The starting design was an 83-residue helical minibinder that lay against a mostly helical face of MobC, a plasmid mobilization relaxosome protein from Pseudomonadota.

Target sequence: MAHPIKEKDPTLKKRAGQAGVEANRKIRSKRFEIRFTPEEWVALQQRASEAGASSTAIYARSILLPSNHLADQETKAEHKLRVQLLASLGKIGSNINQIARALNRMKVWNDTTKGMFQELTKIQEGVNTISQLFKEKK

Starting binder sequence: SEREAFMEYLDEIKKSGIEMTEEEEADYRAAKFMINLLFNLPGDTFGYAVDNIERMLYPIVKDNPKLKKKLDRQVKALRKLQQ

Predicted complex (target, then binder):
Amino acid sequence: MAHPIKEKDPTLKKRAGQAGVEANRKIRSKRFEIRFTPEEWVALQQRASEAGASSTAIYARSILLPSNHLADQETKAEHKLRVQLLASLGKIGSNINQIARALNRMKVWNDTTKGMFQELTKIQEGVNTISQLFKEKK
Amino acid sequence: SEREAFMEYLDEIKKSGIEMTEEEEADYRAAKFMINLLFNLPGDTFGYAVDNIERMLYPIVKDNPKLKKKLDRQVKALRKLQQ
């Protein structure tokens, strides 16, 4: 098989849409250009898609600047998962409180019931810790 | 509030440098959890919970006269809220 001409340049070319992005984003007044091979470009797009990023550019900025507000932008898929997890953790926390209150209503204090209360405490601490991680705002 | 005062007392125990056994640490955490539940408990269940908080914390502070005296004060303050 003769090699086809590799005339496809992975160089990022400015299009009307890219010029429009620059016009629409006047706070981002600085730009630079990076060239990729076709294989690198496909891999970058795939990673952006797998991450649920709304664009390859947003994904790339999040990788380059992970500690700033640009890196903190949440994808739609990540937001949905975070909301679902927080809701589930809230239900678990409520159930743990119900069990702890029921344990107190039994008015039986011995090694067994104290141990049960200690385990409920550990679970509630775990729920609170995980919930706090997902409540960090962006 | 009595909750806030008790939480400050718990922090004082933690900062005191008392070495807790693994069981005592579990009791300290359990007492902290029970304090947060306490104000949603009715009548005699409230009093029962206060007694258990005292039982869990007393062994931790029994050899520290200042913290032991503060425990007695904190428990007494909570018992005054009981119906």
């Amino acid at each position: 098989m003769a090699h086809p001409i590799k005339e496809k340049d992975p160089t990022l070319k400015k299009r009307a849409g890219q010029a429009g992005v620059e016009a629409n984003r006047k706070i981002r007044s600085k730009r630079f250009e990076i060239r990729f091979t076709p294989e690198e470009w496909v891999a970058l797009q795939q990673r952006a898609s797998e991450a649920g990023a709304s664009s390859t550019a947003i994904y790339a900025r999040s990788i380059l600047l992970p500690s700033n507000h640009l890196a903190d932008q949440e994808t739609k898929a990540e937001h949905k998962l975070r909301v679902q997890l927080l809701a589930s953790l809230g239900k678990i926390g409520s159930n743990i409180n119900q069990i702890a209150r029921a344990l107190n209503r039994m008015k039986v204090w011995n090694d067994t019931t104290k141990g049960m209360f200690q385990e409920l405490t550990k679970i509630q601490e775990g729920v609170n810790t995980i919930s706090q991680l997902f409540k960090e705002k962006k | 509030s009595e909750r806030e005062a008790f939480m400050e007392y718990l922090d004082e125990i933690k900062k005191s440098g008392i070495e807790m056994t693994e069981e005592e640490e579990a009791d300290y955490r359990a007492a902290k959890f029970m304090i947060n539940l306490l104000f949603n408990l009715p009548g005699d269940t409230f009093g029962y919970a206060v007694d258990n908080i005292e039982r869990m914390l007393y062994p931790i502070v029994k050899d520290n006269p200042k913290l032991k005296k503060k425990l007695d004060r904190q428990v007494k303050a909570l018992r005054k809220l009981q119906q």

Binder helix 2 supplied much of the interface. Its Glu23 and Asp27 paired with target Lys114, while Phe33, Met34 and Leu37 gathered around target Phe117. The following loop reached target Arg101, Asn104, Arg105 and Lys107, and helix 3 rested on target Trp109. All structures and effects on binding described here were computed, not measured.

## Variant 1: A30V, F33I, N40Y

Three replacements were made in binder helix 2, where Ala30 touched target Gln118, Phe33 sat among target Ala100, Phe117, Leu120, Thr121 and Gln124, and Asn40 grazed target Arg101. Predicted affinity was lower than for the starting design. The complex could not be modelled reliably, and no single replacement could be blamed.

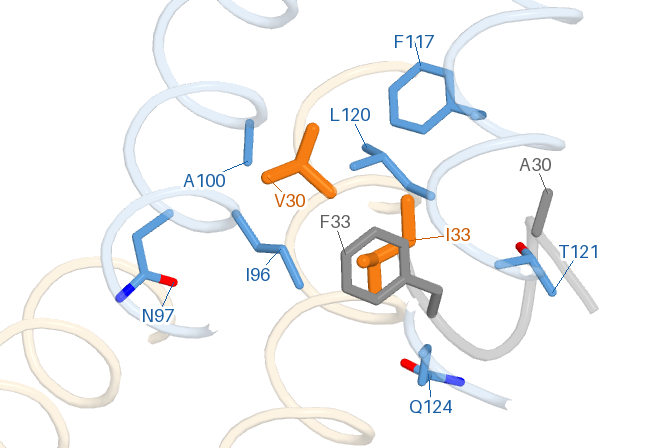
F33I and A30V near target Ala100, Phe117 and Leu120, with old side chains gray, new ones orange and target residues blue. Dashes in these pictures mark polar contacts in a single prediction; only those that persist from model to model count as bonds in the text.

## Variant 2: M34Q

Binder Met34, in helix 2, lay against target Trp109 and Phe117. With glutamine there, the design was predicted to bind better and became the current lead. Gln34 still touched Phe117 and hydrogen-bonded to target Asn104, although binder Phe33 and Leu37 lost contact with Phe117. An amide probably suits this boundary between aromatic and polar surface.

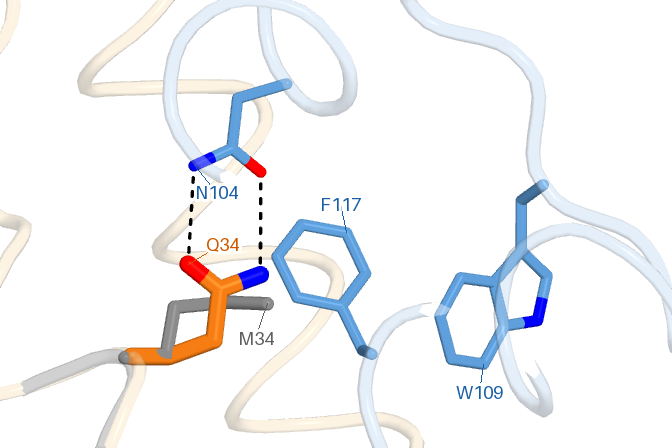
M34Q with target Asn104, Trp109 and Phe117.

## Variant 3: R55N

Asparagine replaced binder Arg55, which leaned on target Trp109 from helix 3. The change was predicted to be deleterious and was dropped. Asn55 made no persistent target contact, presumably because it was too short to lie along the indole ring.

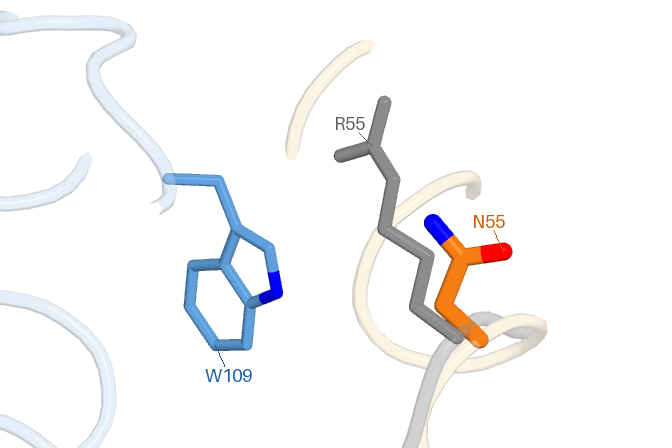
R55N beside target Trp109.

## Variant 4: L41D

Leu41, in the binder loop after helix 2, touched target Arg101 and Asn104. Aspartate here was expected to enhance affinity and joined M34Q in the current lead. Asp41 formed a salt bridge with Arg101, and binder Phe33 regained target Phe117, while binder Asp44 lost its bridge to target Lys107. Complementing the arginine's charge apparently outweighed that loss.

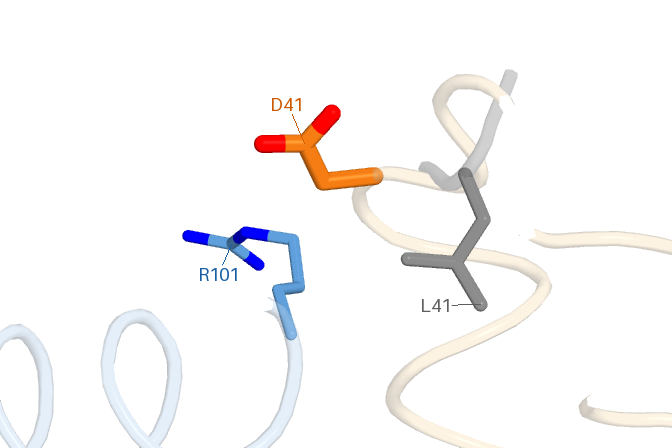
L41D beside target Arg101, with the old binder superimposed on the new pose.

## Variant 5: D27S

Binder Asp27, in helix 2, formed a salt bridge with target Lys114 and a hydrogen bond with target Gln118. Serine was predicted to be neutral, so the current lead stood. Ser27 kept only the hydrogen bond. Elsewhere, binder Asn52 gained a hydrogen bond to target Asn104 and joined Met56 on target Phe117, while binder Phe33 left target Phe117 and Leu120. Gains and losses may have cancelled.

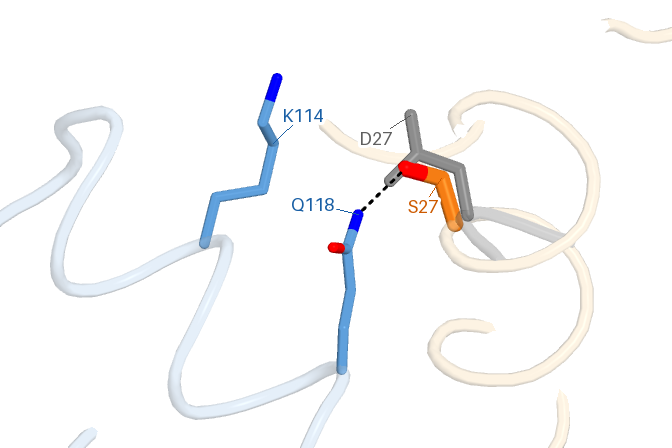
D27S with target Lys114 and Gln118.

## Variant 6: N52W

Binder Asn52, which touched target Trp109 from helix 3, became tryptophan. Predicted affinity was far lower, and the variant was discarded. No dependable placement emerged, but a bulky indole may simply not fit where helix 3 meets the target.

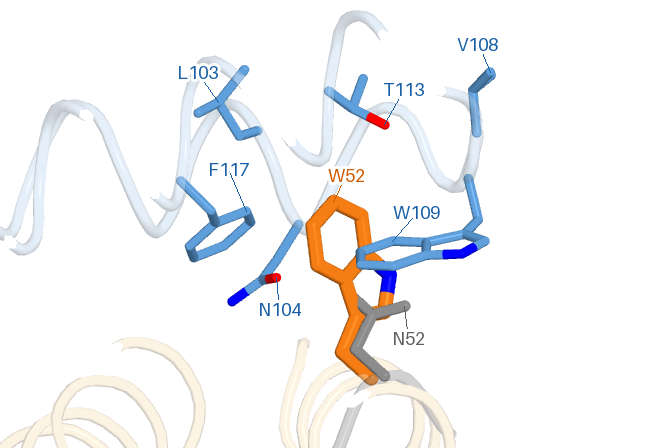
N52W among target Asn104, Trp109 and Phe117.

## Variant 7: R29Y

Tyrosine replaced binder Arg29, a helix 2 residue that lay against target Glu125 in a salt bridge. This variant was predicted to bind far worse, so arginine stayed. The binding geometry was uncertain, though losing the positive charge opposite Glu125 is a plausible cause.

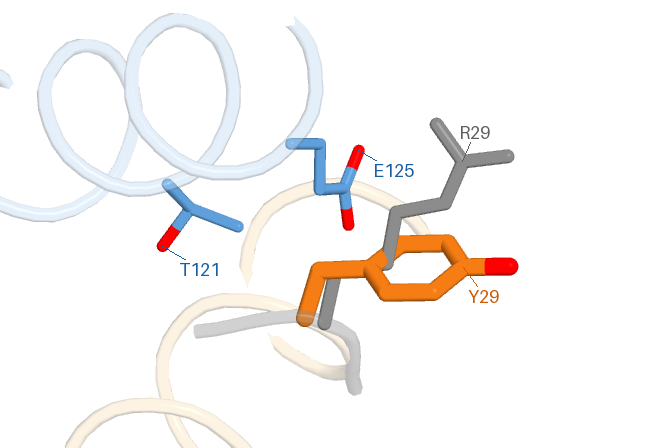
R29Y with target Thr121 and Glu125.

## Variant 8: R55N

Binder Arg55, still on target Trp109, was replaced by asparagine in the lead that now carried Asp41. The replacement was expected to reduce affinity and was not kept. Asn55 only brushed the ring, suggesting that arginine's longer reach was useful in this setting.

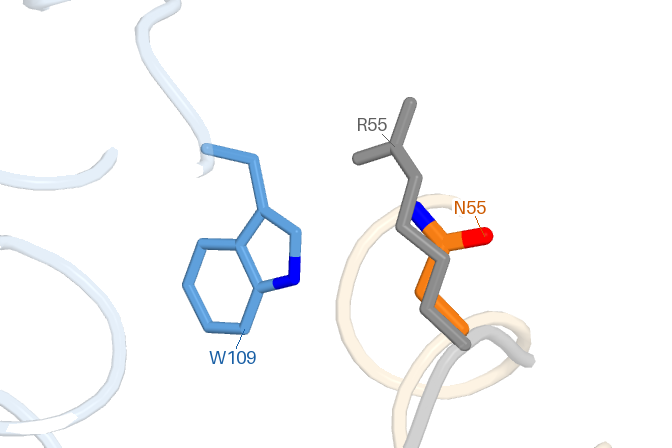
R55N next to target Trp109.

## Variant 9: E23D, D27S

Binder Glu23 and Asp27, each salt-bridged to target Lys114 and hydrogen-bonded to target Gln118, became aspartate and serine. Predicted affinity was higher, and both replacements entered the current lead.

Asp23 kept those interactions and added a backbone hydrogen bond with Gln118, to which Ser27 also bonded. Binder Phe33, Asn52 and Met56 shifted contacts as in variant 5, and binder Tyr48 lost its bond to the backbone of target Val108. Since D27S alone had been neutral, the benefit probably came from the shorter acid at position 23, alone or in concert with serine.

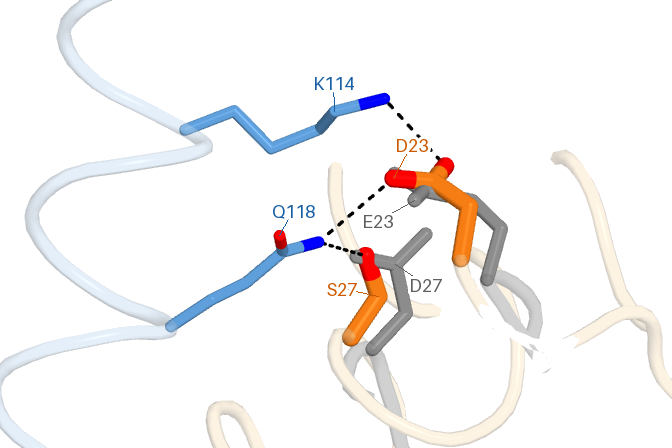
E23D and D27S with target Lys114 and Gln118.

## Variant 10: Y48S

Binder Tyr48, in helix 3, lay against target Asn104 and Lys107 and hydrogen-bonded to the latter. Serine was predicted to be beneficial and was carried forward. Ser48 stayed against Asn104 and hydrogen-bonded to its backbone. A hydroxyl held close to the helix may fit here more easily than one at the end of a large ring.

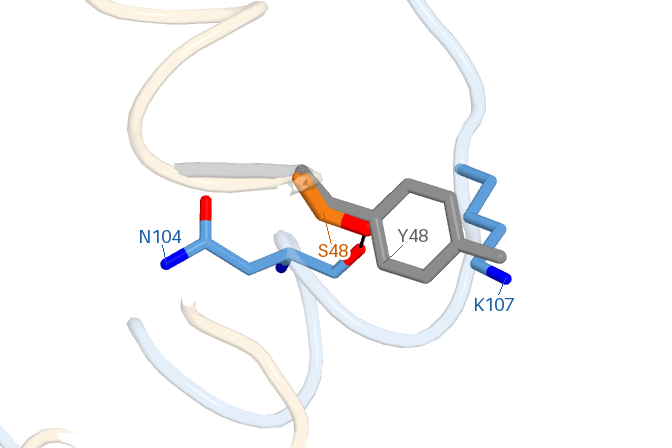
Y48S with target Asn104 and Lys107.

## Variant 11: R55N

With Asp23, Ser27 and Ser48 now in the binder, asparagine again replaced Arg55 on target Trp109. Predicted affinity was essentially unchanged, and the current lead was retained. This time Asn55 held the ring contact, although binder Ser48 lost its packing against target Asn104. The cost of a short side chain here seems to depend on whether the surrounding interface lets it reach Trp109.

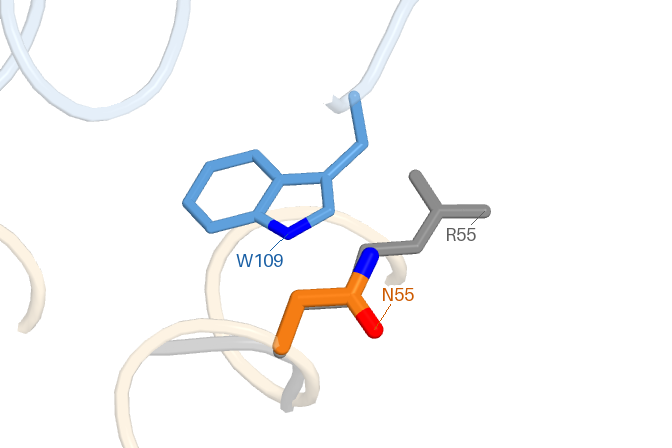
R55N and target Trp109.

## Variant 12: K15A

Binder Lys15, in helix 1, had no lasting contact with the target. Alanine was predicted to be neutral and was not adopted. It made no lasting contact either, as befits a position outside the interface.

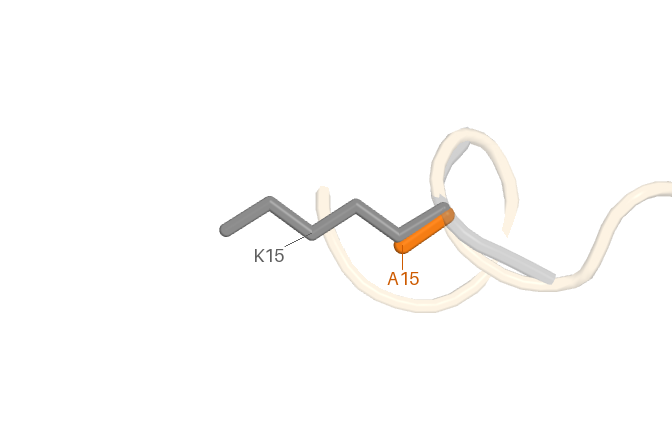
K15A, with no target residue near enough to draw.

## Variant 13: M56L, K76E

Leucine replaced binder Met56, which touched target Trp109 and Phe117 from helix 3, and glutamate replaced Lys76, off the interface in helix 4. The variant was predicted to bind about as well as the current lead, which stayed in place. Leu56 touched only Trp109, and Glu76 found no target partner. The contact from position 56 to Phe117 may therefore be dispensable.

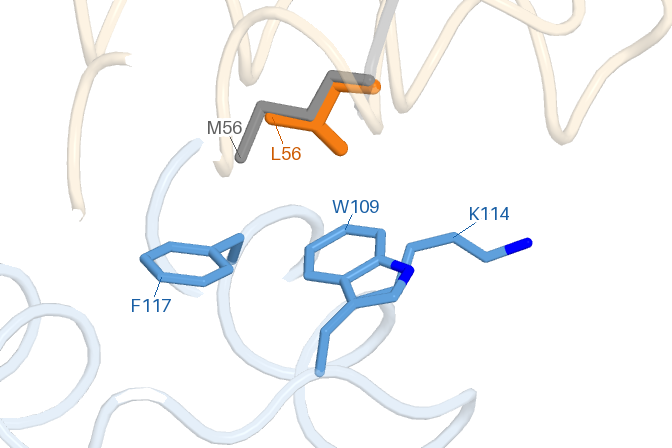
M56L with target Trp109, Lys114 and Phe117.

## Variant 14: A26R, F46G, A49I

Before these three replacements, binder Ala26 touched target Gln118 from helix 2, Phe46 in the loop had no stable target contact, and Ala49 in helix 3 grazed target Asn104. Together they were expected to enhance affinity, and the variant became the current lead.

Arg26 remained on Gln118, Gly46 stayed off the target, and Ile49 settled against Asn104. Packing was lost between binder Thr45 and target Arg105, and between binder Ser48 and Asn104. Isoleucine may have filled a gap, but its contribution was not isolated.

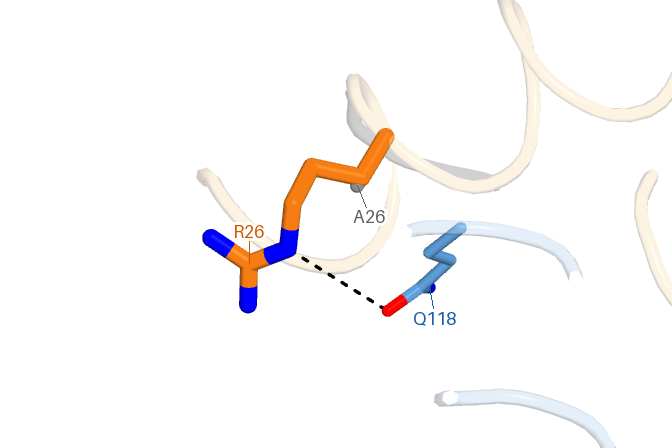
A26R beside target Gln118.

## Variant 15: D41L

Binder Asp41, salt-bridged to target Arg101, was returned to leucine. Predicted affinity was much lower, so aspartate stayed. Leu41 still touched Arg101, and binder Thr45 and Ser48 recovered their packing, but the charge pair was gone. Together with variant 4, this argues that the position benefits from negative charge more than from hydrophobic contact.

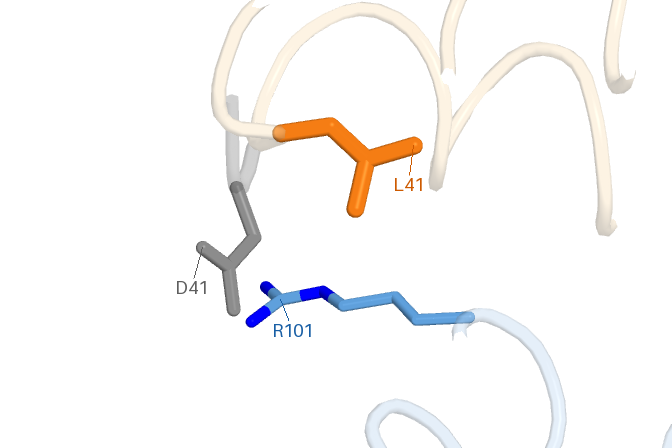
D41L beside target Arg101.

## Variant 16: L37V

Binder Leu37, in helix 2, nestled against target Asn97, Ala100 and Arg101. Valine was predicted to be deleterious and was rejected. It only skimmed those residues, probably because it is shorter. Added contacts from binder Ala30 to target Phe117 and binder Thr45 to target Arg105 did not compensate.

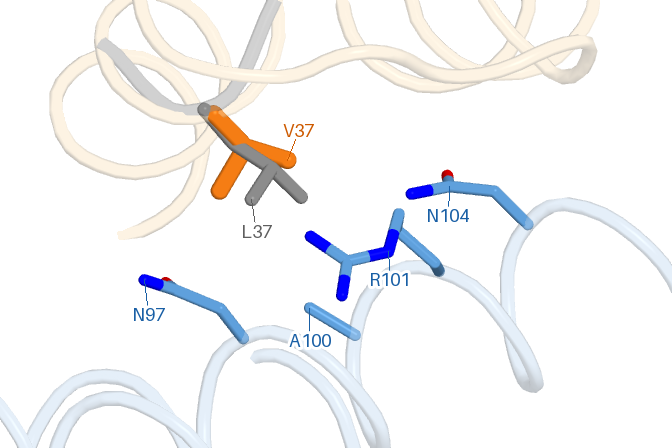
L37V with target Asn97, Ala100, Arg101 and Asn104.

## Variant 17: D23S, F33I, D41S

These replacements involved binder Asp23, bonded to target Lys114 and Gln118; binder Phe33, surrounded by target Ile96, Ala100, Leu120, Thr121 and Gln124; and binder Asp41, paired with target Arg101. The variant was predicted to bind far worse and was set aside. It could not be placed with confidence. Removing both acids and the aromatic ring probably weakened several anchors at once, in unknown proportions.

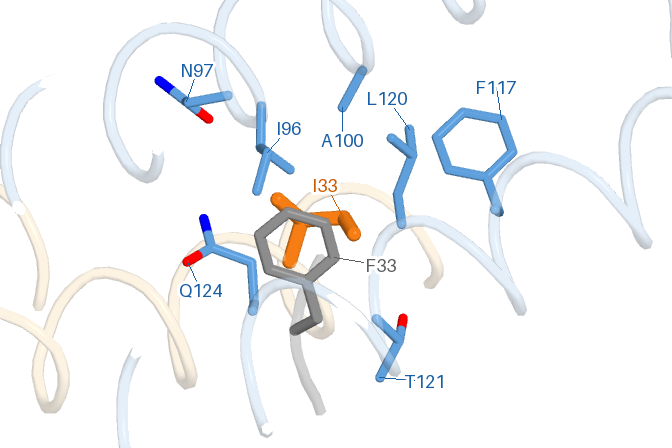
F33I among target Ile96, Ala100, Leu120, Thr121 and Gln124.

## Variant 18: R26L, R55V

Binder Arg26, on target Gln118, became leucine, and binder Arg55, on target Trp109, became valine. The pair was expected to reduce affinity and was not kept. Both contacts survived, and Leu26 also reached target Lys122. Binder Asp41, Thr45 and Ser48 gained interactions, while binder Phe33 lost target Ile96 and binder Met56 lost Trp109. These mixed changes do not clearly explain the result.

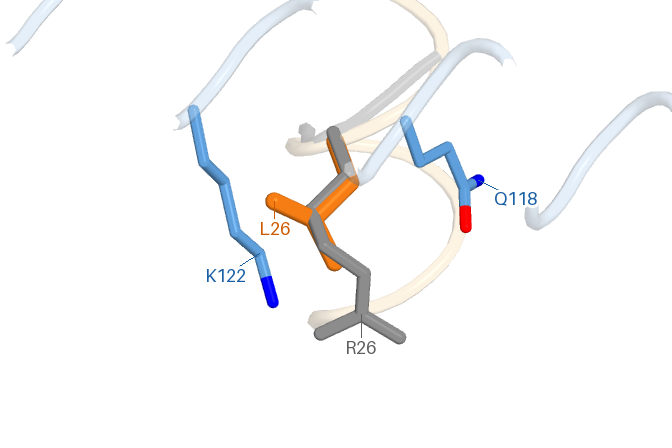
R26L with target Gln118 and Lys122.

## The final design and what MobC favors

The best design was variant 14, carrying E23D, A26R, D27S, M34Q, L41D, F46G, Y48S and A49I. It was predicted to bind far better than the start, with a confidently modelled interface.

Final binder sequence: SEREAFMEYLDEIKKSGIEMTEDEERSYRAAKFQINLLFNDPGDTGGSIVDNIERMLYPIVKDNPKLKKKLDRQVKALRKLQQ

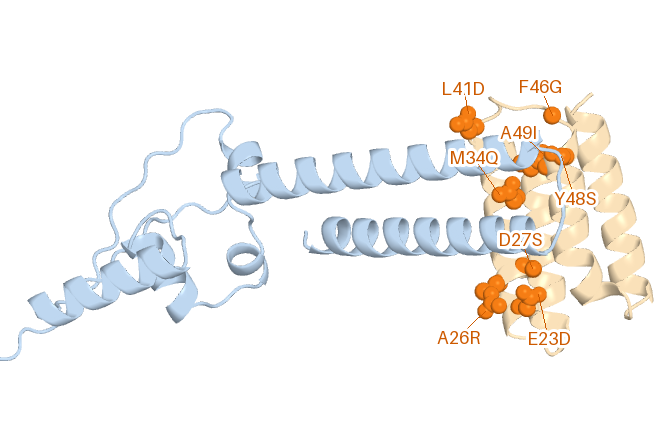
The final complex, with the target pale blue, the binder pale orange and side chains that differ from the start as orange spheres.

The predictions favored a hydrophobic center flanked by matched charges. At the center, binder Phe33 covered the patch around target Ala100 and Leu120, though it was never replaced on its own, and position 37 did better with leucine's reach than with valine. The preferred charges were binder Asp41 opposite target Arg101, Arg29 opposite target Glu125, and Asp23, accompanied by Ser27, at target Lys114 and Gln118.

Around target Asn104, the models favored hydrogen bonds from binder Gln34, Ser48 and Asn52, with Ile49 alongside. Binder positions 55 and 56 tolerated some change, with arginine and methionine covering target Trp109 in the best design. The clearest things to avoid, by these predictions, were leucine in place of the acid at 41, tyrosine in place of the arginine at 29, and a side chain as bulky as tryptophan at 52.